User: I have a nanobody designed against a Burkholderia protein containing an (S)-ureidoglycine aminohydrolase cupin domain. How does it sit on the target?

Target: MPAVLDISAITDALAPNGEPVQYRVPPAKLIAGDPLQTLTPGFTSPCGRFSTGIWESTPGRWHVAYTEAEYCEILEGTSVIADPEGNTKTVRAGDRFVIPPGFRGTWEVVERTRKIFVAYDEQPPA

Starting nanobody: QLQLVESGGGLVQAGGSLRLSCTASGFTYGMGWFRQGPGKEREFVASISRLMGPTYYADSVKGRFTISRDNAKNTLYLQMNSLKSEDTAVYYCATSDNGRFILTSVSAVKYWGKGTRVTVSS

The predicted pose of the binder on its target:
């Protein structure tokens, strides 16, 4: 019988090291700063298409393109998400939103941002 | 059965560049490149997660190689710059088990491509 998991609880579904993953934005996507990003995976379904976890980043700005739908809940900090037409959404602690599949634009971290994410990626189709 | 098809290998002079590609036939979570040089064991080169974009590099290639992926095209890339003779190898595209975010070891690979040969001449 699988257990019911807290969204904030880190599961052992990680790679052999069992630790949060730190990484930088690839140069081709980077616009400004040198953000250090940390991914702490939670639950991931056996097929891999559904996943949850905690993500954070230091200040910076970079290009994003989503094949997945992503629910986000901001725990700390301030970020600005912009589309190519210049429309922006500023998000802060307590904000909850969805980035729909197909969204392209930029993510700017103004103050160190930490979020819960839940993602579902249907691409490529089954 | 997941299939991985590599391309982009070839002969290049030291200091030169090559870009490898790998197209997957189905959903992949962790993807990466491994290589096997003459008389050596297969070793990790670079990997990237599908979600959020975490990347890892072997120390020997940091700063020279860049891994990326295009999830809409289900394609993995490796940009190799400042190539050295010790980079000569067959390069393999690889995927992890669906439950792994990071693919950094041979033992974690679920599917291998057939490989593409890179030869760096002096």
């Amino acid at each position: 019988m699988p257990a019911v998991l807290d969204i904030s609880a880190i599961t052992d579904a990680l790679a052999p090291n069992g630790e949060p993953v730190q990484y930088r934005v690839p140069p081709a996507k980077l616009i400004a700063g040198d953000p250090l990003q940390t991914l702490t995976p939670g639950f991931t379904s056996p097929c891999g298409r559904f996943s949850t976890g905690i993500w954070e980043s230091t200040p910076g700005r970079w290009h994003v393109a989503y094949t997945e739908a992503e629910y986000c809940e901001i725990l700390e900090g301030t970020s600005v998400i912009a589309d190519p037409e210049g429309n922006t959404k500023t998000v802060r602690a307590g904000d909850r939103f969805v980035i729909p599949p197909g969204f392209r634009g930029t993510w700017e971290v103004v103050e160190r941002t930490r979020k819960i994410f839940v993602a579902y990626d249907e691409q490529p189709p089954a | 059965q997941l299939q991985l098809v590599e391309s982009g290998g070839g002969l290049v002079q030291a200091g030169g560049s090559l870009r490898l590609s790998c197209t997957a036939s189905g959903f992949t979570y962790g993807m990466g490149w491994f290589r096997q040089g003459p008389g050596k064991e297969r070793e990790f080169v670079a990997s990237i997660s599908r979600l959020m974009g975490p990347t890892y590099y072997a120390d020997s290639v940091k700063g020279r190689f860049t891994i990326s992926r295009d999830n809409a095209k289900n394609t993995l890339y490796l940009q190799m710059n400042s190539l050295k003779s010790e980079d000569t190898a067959v390069y393999y595209c690889a995927t992890s088990d669906n439950g792994r975010f990071i693919l950094t070891s041979v033992s974690a690979v679920k599917y291998w491509g057939k490989g593409t040969r890179v030869t760096v001449s002096s």

Expert: All structures and binding effects here are computed, not measured. Numbering is sequential along each chain, with no antibody scheme.

The binder's Leu51, Met52, Pro54, Tyr56, Phe101 and Ile102 cover a largely hydrophobic strand surface that includes target Val21, Tyr23, Leu39, Trp55 and Phe117. Binder Phe27 lies against target Gly48, Arg49, Asp121 and Pro124, while binder Arg50 forms a salt bridge with that aspartate.

User: Taking this as the baseline, what do Gly26Ile and Phe101Leu together do to the interaction?

Expert: They are predicted to loosen it greatly. Binder Gly26 grazes target Pro124, and binder Phe101 rests on target Leu39. The variant has no reliable pose, and neither mutation can be blamed separately.

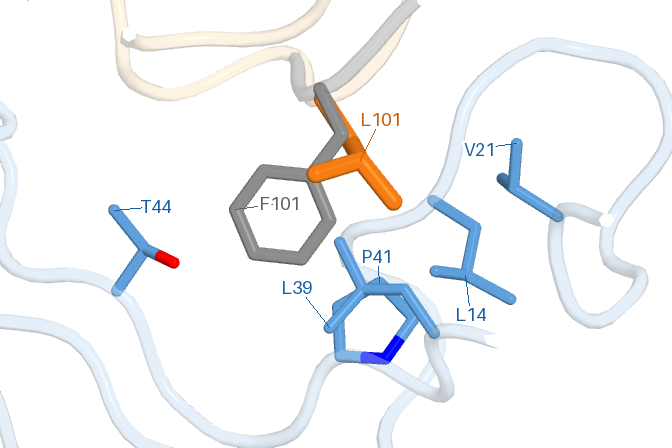
Phe101Leu overlaid on the baseline pose near target Leu39 and Pro41, with the old side chain gray, the new one orange and target residues blue. Dashes in these pictures mark polar contacts in a single prediction; the text counts only contacts that most of the models share.

User: How would binding shift with Phe27Gln and Pro54Tyr?

Expert: It is expected to weaken sharply. The pair replaces the ring lying against target Gly48 and Pro124, and the proline on target Tyr23. Lost packing or added bulk could be responsible, but the new contacts are uncertain.

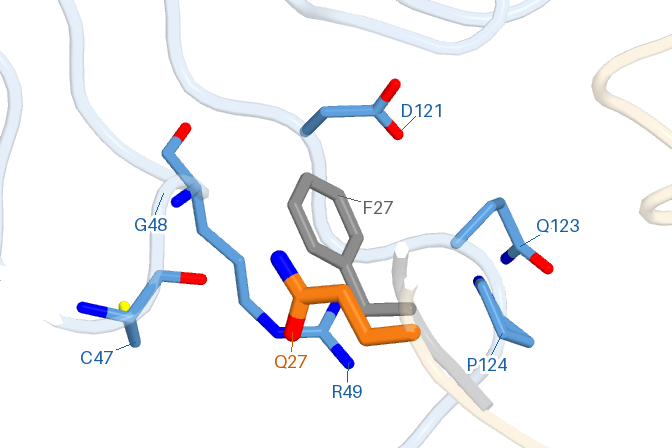
Phe27Gln overlaid on the baseline pose near target Gly48, Arg49, Asp121 and Pro124.

User: Is binding preserved with Met52Tyr?

Expert: Preserved and greatly improved in the prediction, so this becomes the baseline. Methionine touches target Leu39, Trp55 and Phe117, with a backbone hydrogen bond to Tyr23. Tyrosine loses that bond but keeps the packing, extends it to target Tyr23 and Glu70, and hydrogen bonds to Glu70 and Lys115. A ring tipped with a hydroxyl seems to satisfy both the hydrophobic and charged parts of this site.

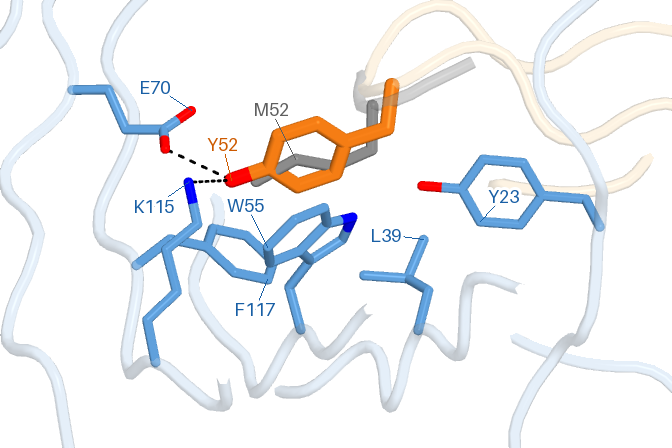
Met52Tyr among target Tyr23, Trp55, Glu70, Lys115 and Phe117.

User: What happens when the binder carries Arg50Asn and Phe101Arg?

Expert: Predicted binding deteriorates badly. Asparagine cannot keep the salt bridge to target Asp121, and arginine brings charge where phenylalanine now meets target Leu14, Leu39 and Pro41. Either could hurt, though no dependable pose emerges to show it.

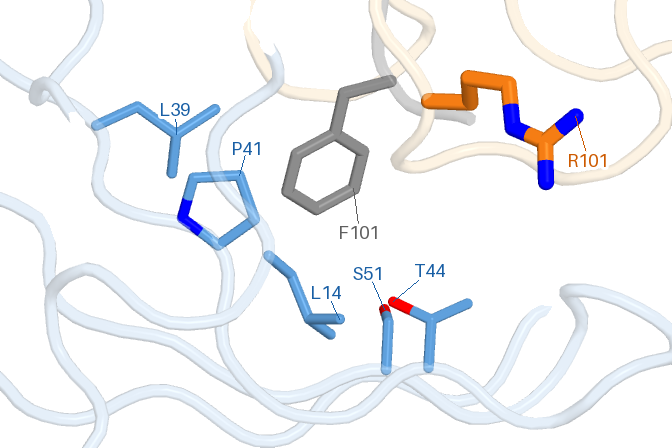
Phe101Arg near target Leu14, Leu39 and Pro41.

User: Say what Tyr52Leu does to the interaction.

Expert: It loosens the modelled interaction severely, leaving the binder's placement uncertain. Leucine is hydrophobic, but it cannot hydrogen bond to target Glu70 and Lys115 and probably fills the space beside Trp55 and Phe117 less well.

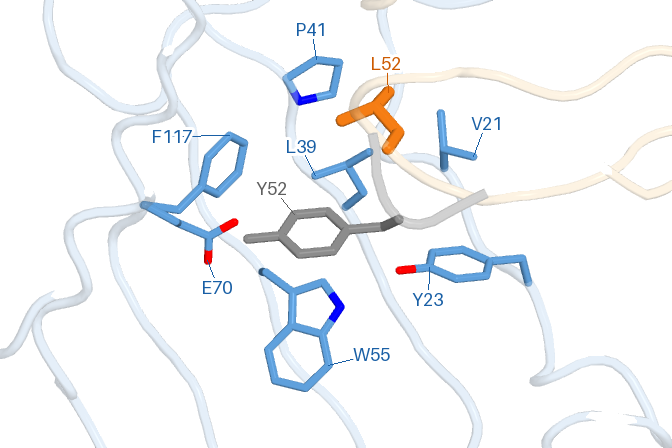
Tyr52Leu overlaid on the baseline pose near target Trp55, Glu70 and Phe117.

User: How would binding shift if the binder took on Gly53Arg and Pro54Glu?

Expert: It is predicted to weaken greatly, with no trustworthy pose. Binder Gly53 only brushes target Tyr23, while the proline sits on target Val21 and Tyr23. Long charged side chains may suit that patch poorly, and replacing glycine and proline may also reshape the loop.

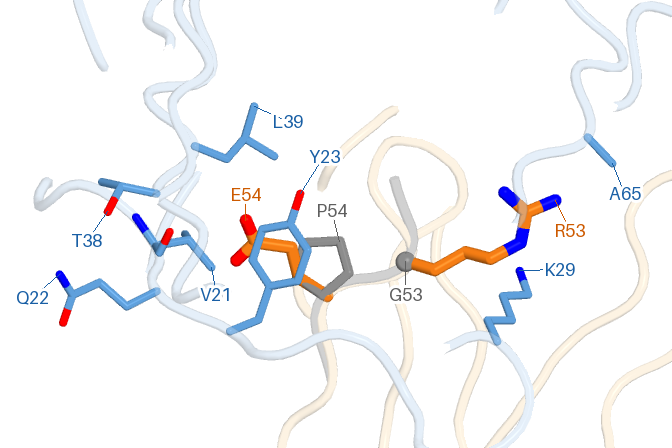
Gly53Arg and Pro54Glu overlaid on the baseline pose near target Val21, Gln22 and Tyr23.

User: Is binding preserved with Gly99Arg and Phe101Trp?

Expert: Yes, and it is computed to be far stronger, so both join the baseline. Where glycine skims the target's Thr44, Ser45 and Pro46, arginine lies against them. Tryptophan retains target Leu39 and Pro41, gives up Leu14, reaches Ser51 and Phe117, and hydrogen bonds to Thr44. Elsewhere, binder Tyr29 gains target Ser51, and binder Tyr56 loses target Val21. Broader coverage plausibly explains the gain, which belongs to the pair.

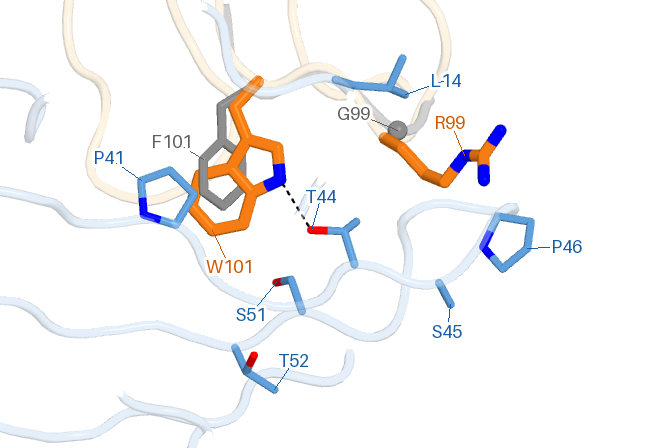
Gly99Arg and Phe101Trp beside target Pro41, Thr44, Ser45, Pro46 and Ser51.

User: What happens to binding with Ser96Ala?

Expert: Predicted binding stays about level, and the baseline keeps serine. Neither side chain steadily touches the target, although binder Tyr56 regains target Val21.

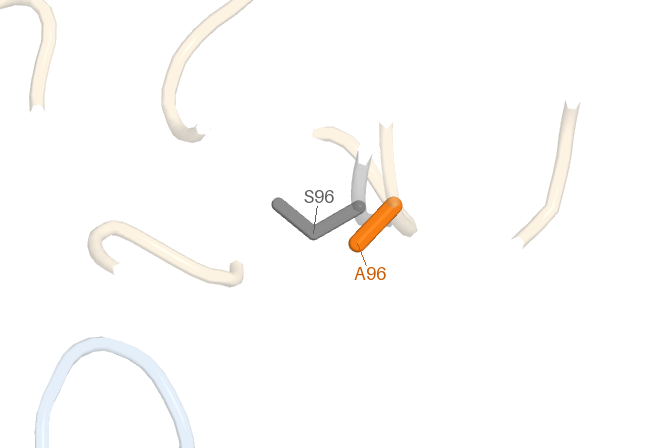
Ser96Ala, with no target residue close enough to draw.

User: What do Phe27Ile and Arg100Asp do to the interaction?

Expert: They loosen it greatly in the prediction, and no clear pose remains. Branched isoleucine may fit poorly where the flat ring meets target Cys47, Gly48, Arg49, Asp121 and Pro124. Binder Arg100 has no lasting target contact, but reversing its charge could matter indirectly.

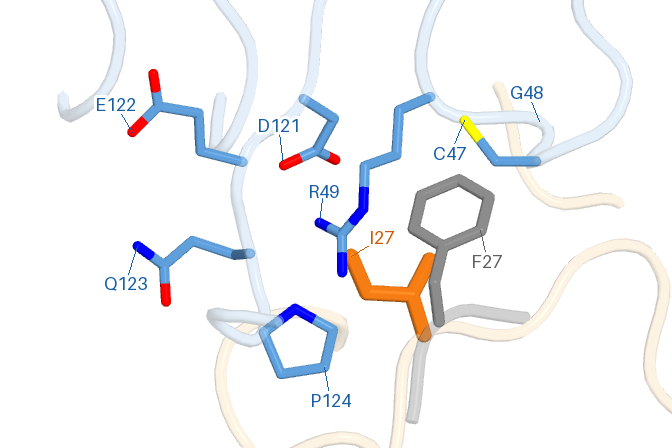
Phe27Ile overlaid on the baseline pose near target Gly48, Arg49 and Pro124.

User: How would binding shift with Gly30Val?

Expert: It is not expected to shift appreciably, so glycine stays. Neither residue engages the target consistently, and a new contact between binder Asp97 and target Leu14 brings no evident benefit.

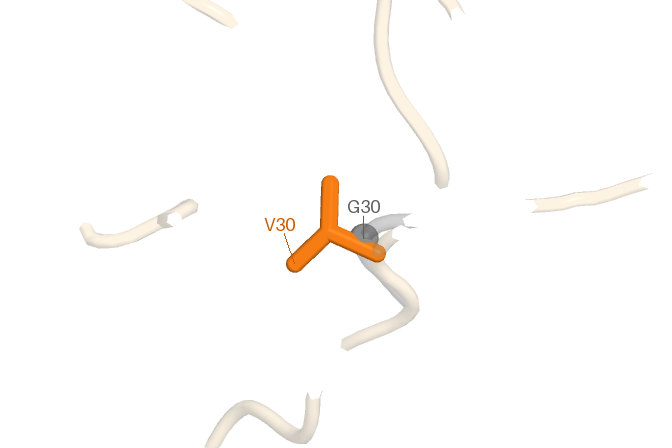
Gly30Val, with no target residue within drawing range.

User: Is binding preserved with Tyr52Trp and Arg99Val?

Expert: No, predicted binding is much reduced, and the variant cannot be placed reliably. Tryptophan is bulkier and lacks tyrosine's hydroxyl for target Glu70 and Lys115. Valine may be too short to follow arginine along target Thr44 to Pro46. This round cannot separate those possibilities.

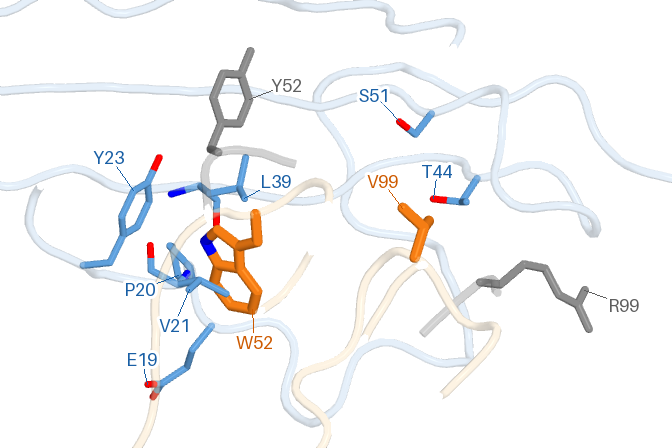
Tyr52Trp and Arg99Val overlaid on the baseline pose near target Tyr23, Leu39 and Thr44.

User: What happens when the binder carries Arg50Leu and Asn98Thr?

Expert: Computed binding deteriorates steeply, without a convincing pose. Leucine can reproduce neither arginine's salt bridge to target Asp121 nor its hydrogen bond to the Gln123 backbone. Threonine may also miss asparagine's hydrogen bond to the backbone of target Cys47.

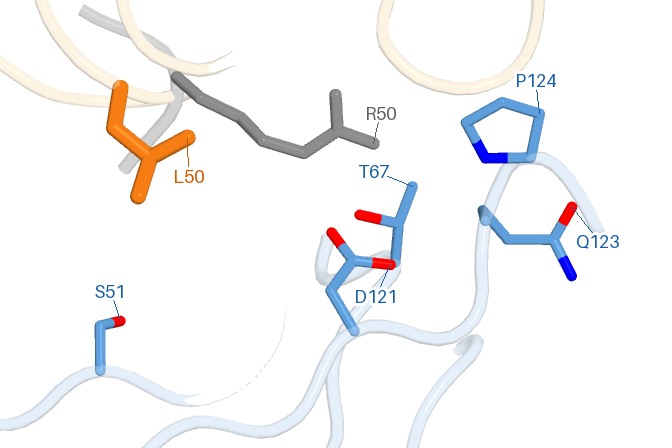
Arg50Leu overlaid on the baseline pose near target Asp121 and Gln123.

User: Say what Gly26Ile and Arg100Leu do to the interaction.

Expert: They are predicted to loosen it greatly. Neither new side chain holds a target contact, and the old ones offer only glycine's faint touch on target Pro124. However, binder Phe27 and Asn74 both lose Pro124, and binder Arg50 loses its hydrogen bond to target Gln123, while binder Asn71 gains one there. That suggests an indirect disturbance of this edge.

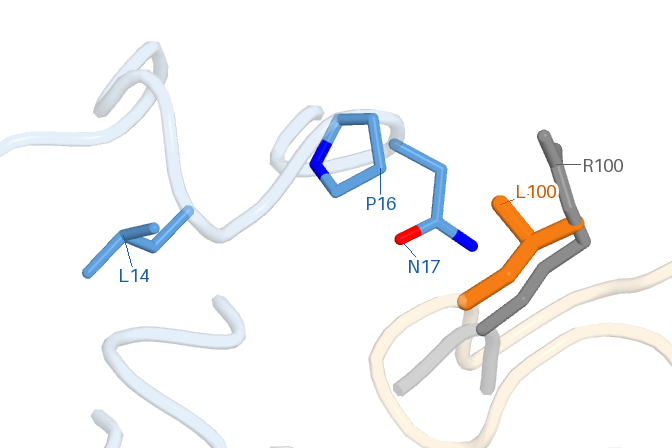
Arg100Leu near target Leu14, Pro16 and Asn17.

User: How would binding shift with Tyr29Phe and Ser96Ala?

Expert: It is expected to strengthen, and both enter the baseline. Tyrosine touches target Gly48 and Ser51, hydrogen bonding to the latter. Phenylalanine gives up the bond, keeps the packing and adds target Thr44, while binder Tyr52 now also presses against target Lys115. Alanine makes no steady contact, and Ser96Ala alone is about neutral, so Tyr29Phe probably supplies the gain, perhaps through a closer fit.

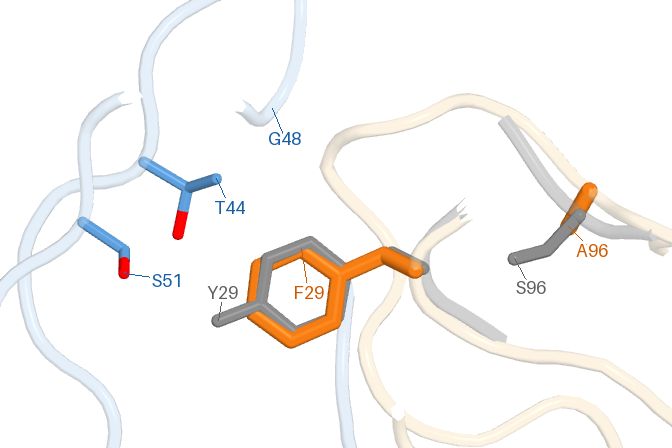
Tyr29Phe and Ser96Ala, with target Thr44, Gly48 and Ser51.

User: Is binding preserved with Tyr52Arg?

Expert: No, it is reduced in the prediction, so tyrosine stays. Arginine still touches target Tyr23, Leu39 and Trp55 and forms a salt bridge with Glu70. But it loses target Phe117 and puts positive charge beside Lys115, and binder Leu51 loses target Ala119. Those costs apparently outweigh the salt bridge.

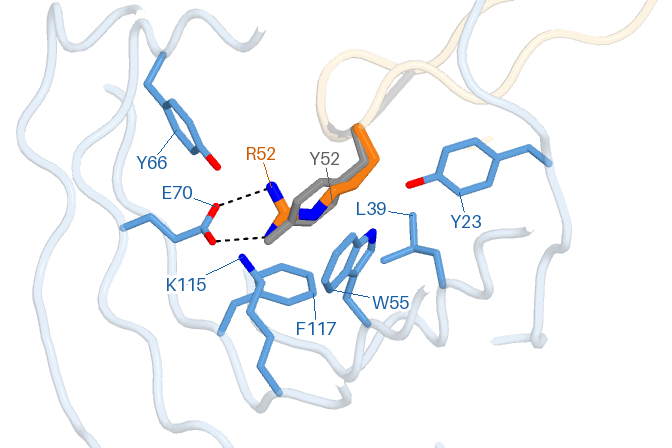
Tyr52Arg among target Trp55, Glu70, Lys115 and Phe117.

User: Which design ranks highest overall?

Expert: The one carrying Tyr29Phe, Met52Tyr, Ser96Ala, Gly99Arg and Phe101Trp. It is predicted to bind far better than the start, with a confidently modelled interface.

Its sequence: QLQLVESGGGLVQAGGSLRLSCTASGFTFGMGWFRQGPGKEREFVASISRLYGPTYYADSVKGRFTISRDNAKNTLYLQMNSLKSEDTAVYYCATADNRRWILTSVSAVKYWGKGTRVTVSS

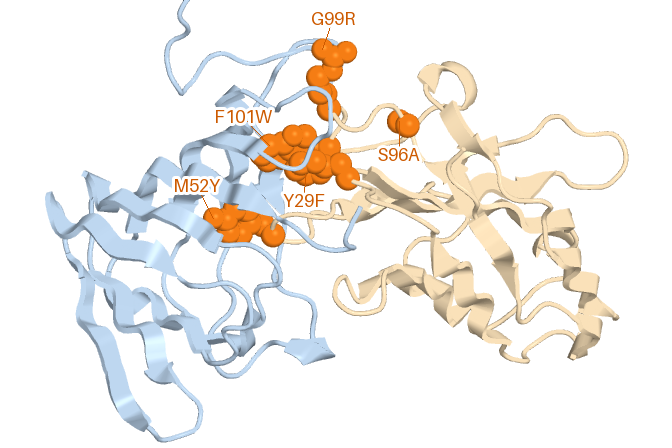
The final complex, with the target pale blue, the binder pale orange and side chains that differ from the start as orange spheres.

User: What does this target want from a binder?

Expert: The predictions most clearly favor tyrosine at binder position 52, combining hydrophobic packing with hydrogen bonds to target Glu70 and Lys115. Methionine, leucine and arginine all rank lower. They also favor binder Arg99 and Trp101 together, covering the target's Thr44 loop and neighboring strands, and probably phenylalanine over tyrosine at binder position 29.

With less certainty, because these change only in pairs, they favor keeping the binder's aromatic Phe27, positive Arg50, hydrogen-bonding Asn98 and compact Gly53 and Pro54. They argue against adding charge over the hydrophobic patches facing binder positions 54 and 101. Avoid assuming that a residue with little contact is free to change, too: replacing binder Gly26 and Arg100 together carries a large predicted cost.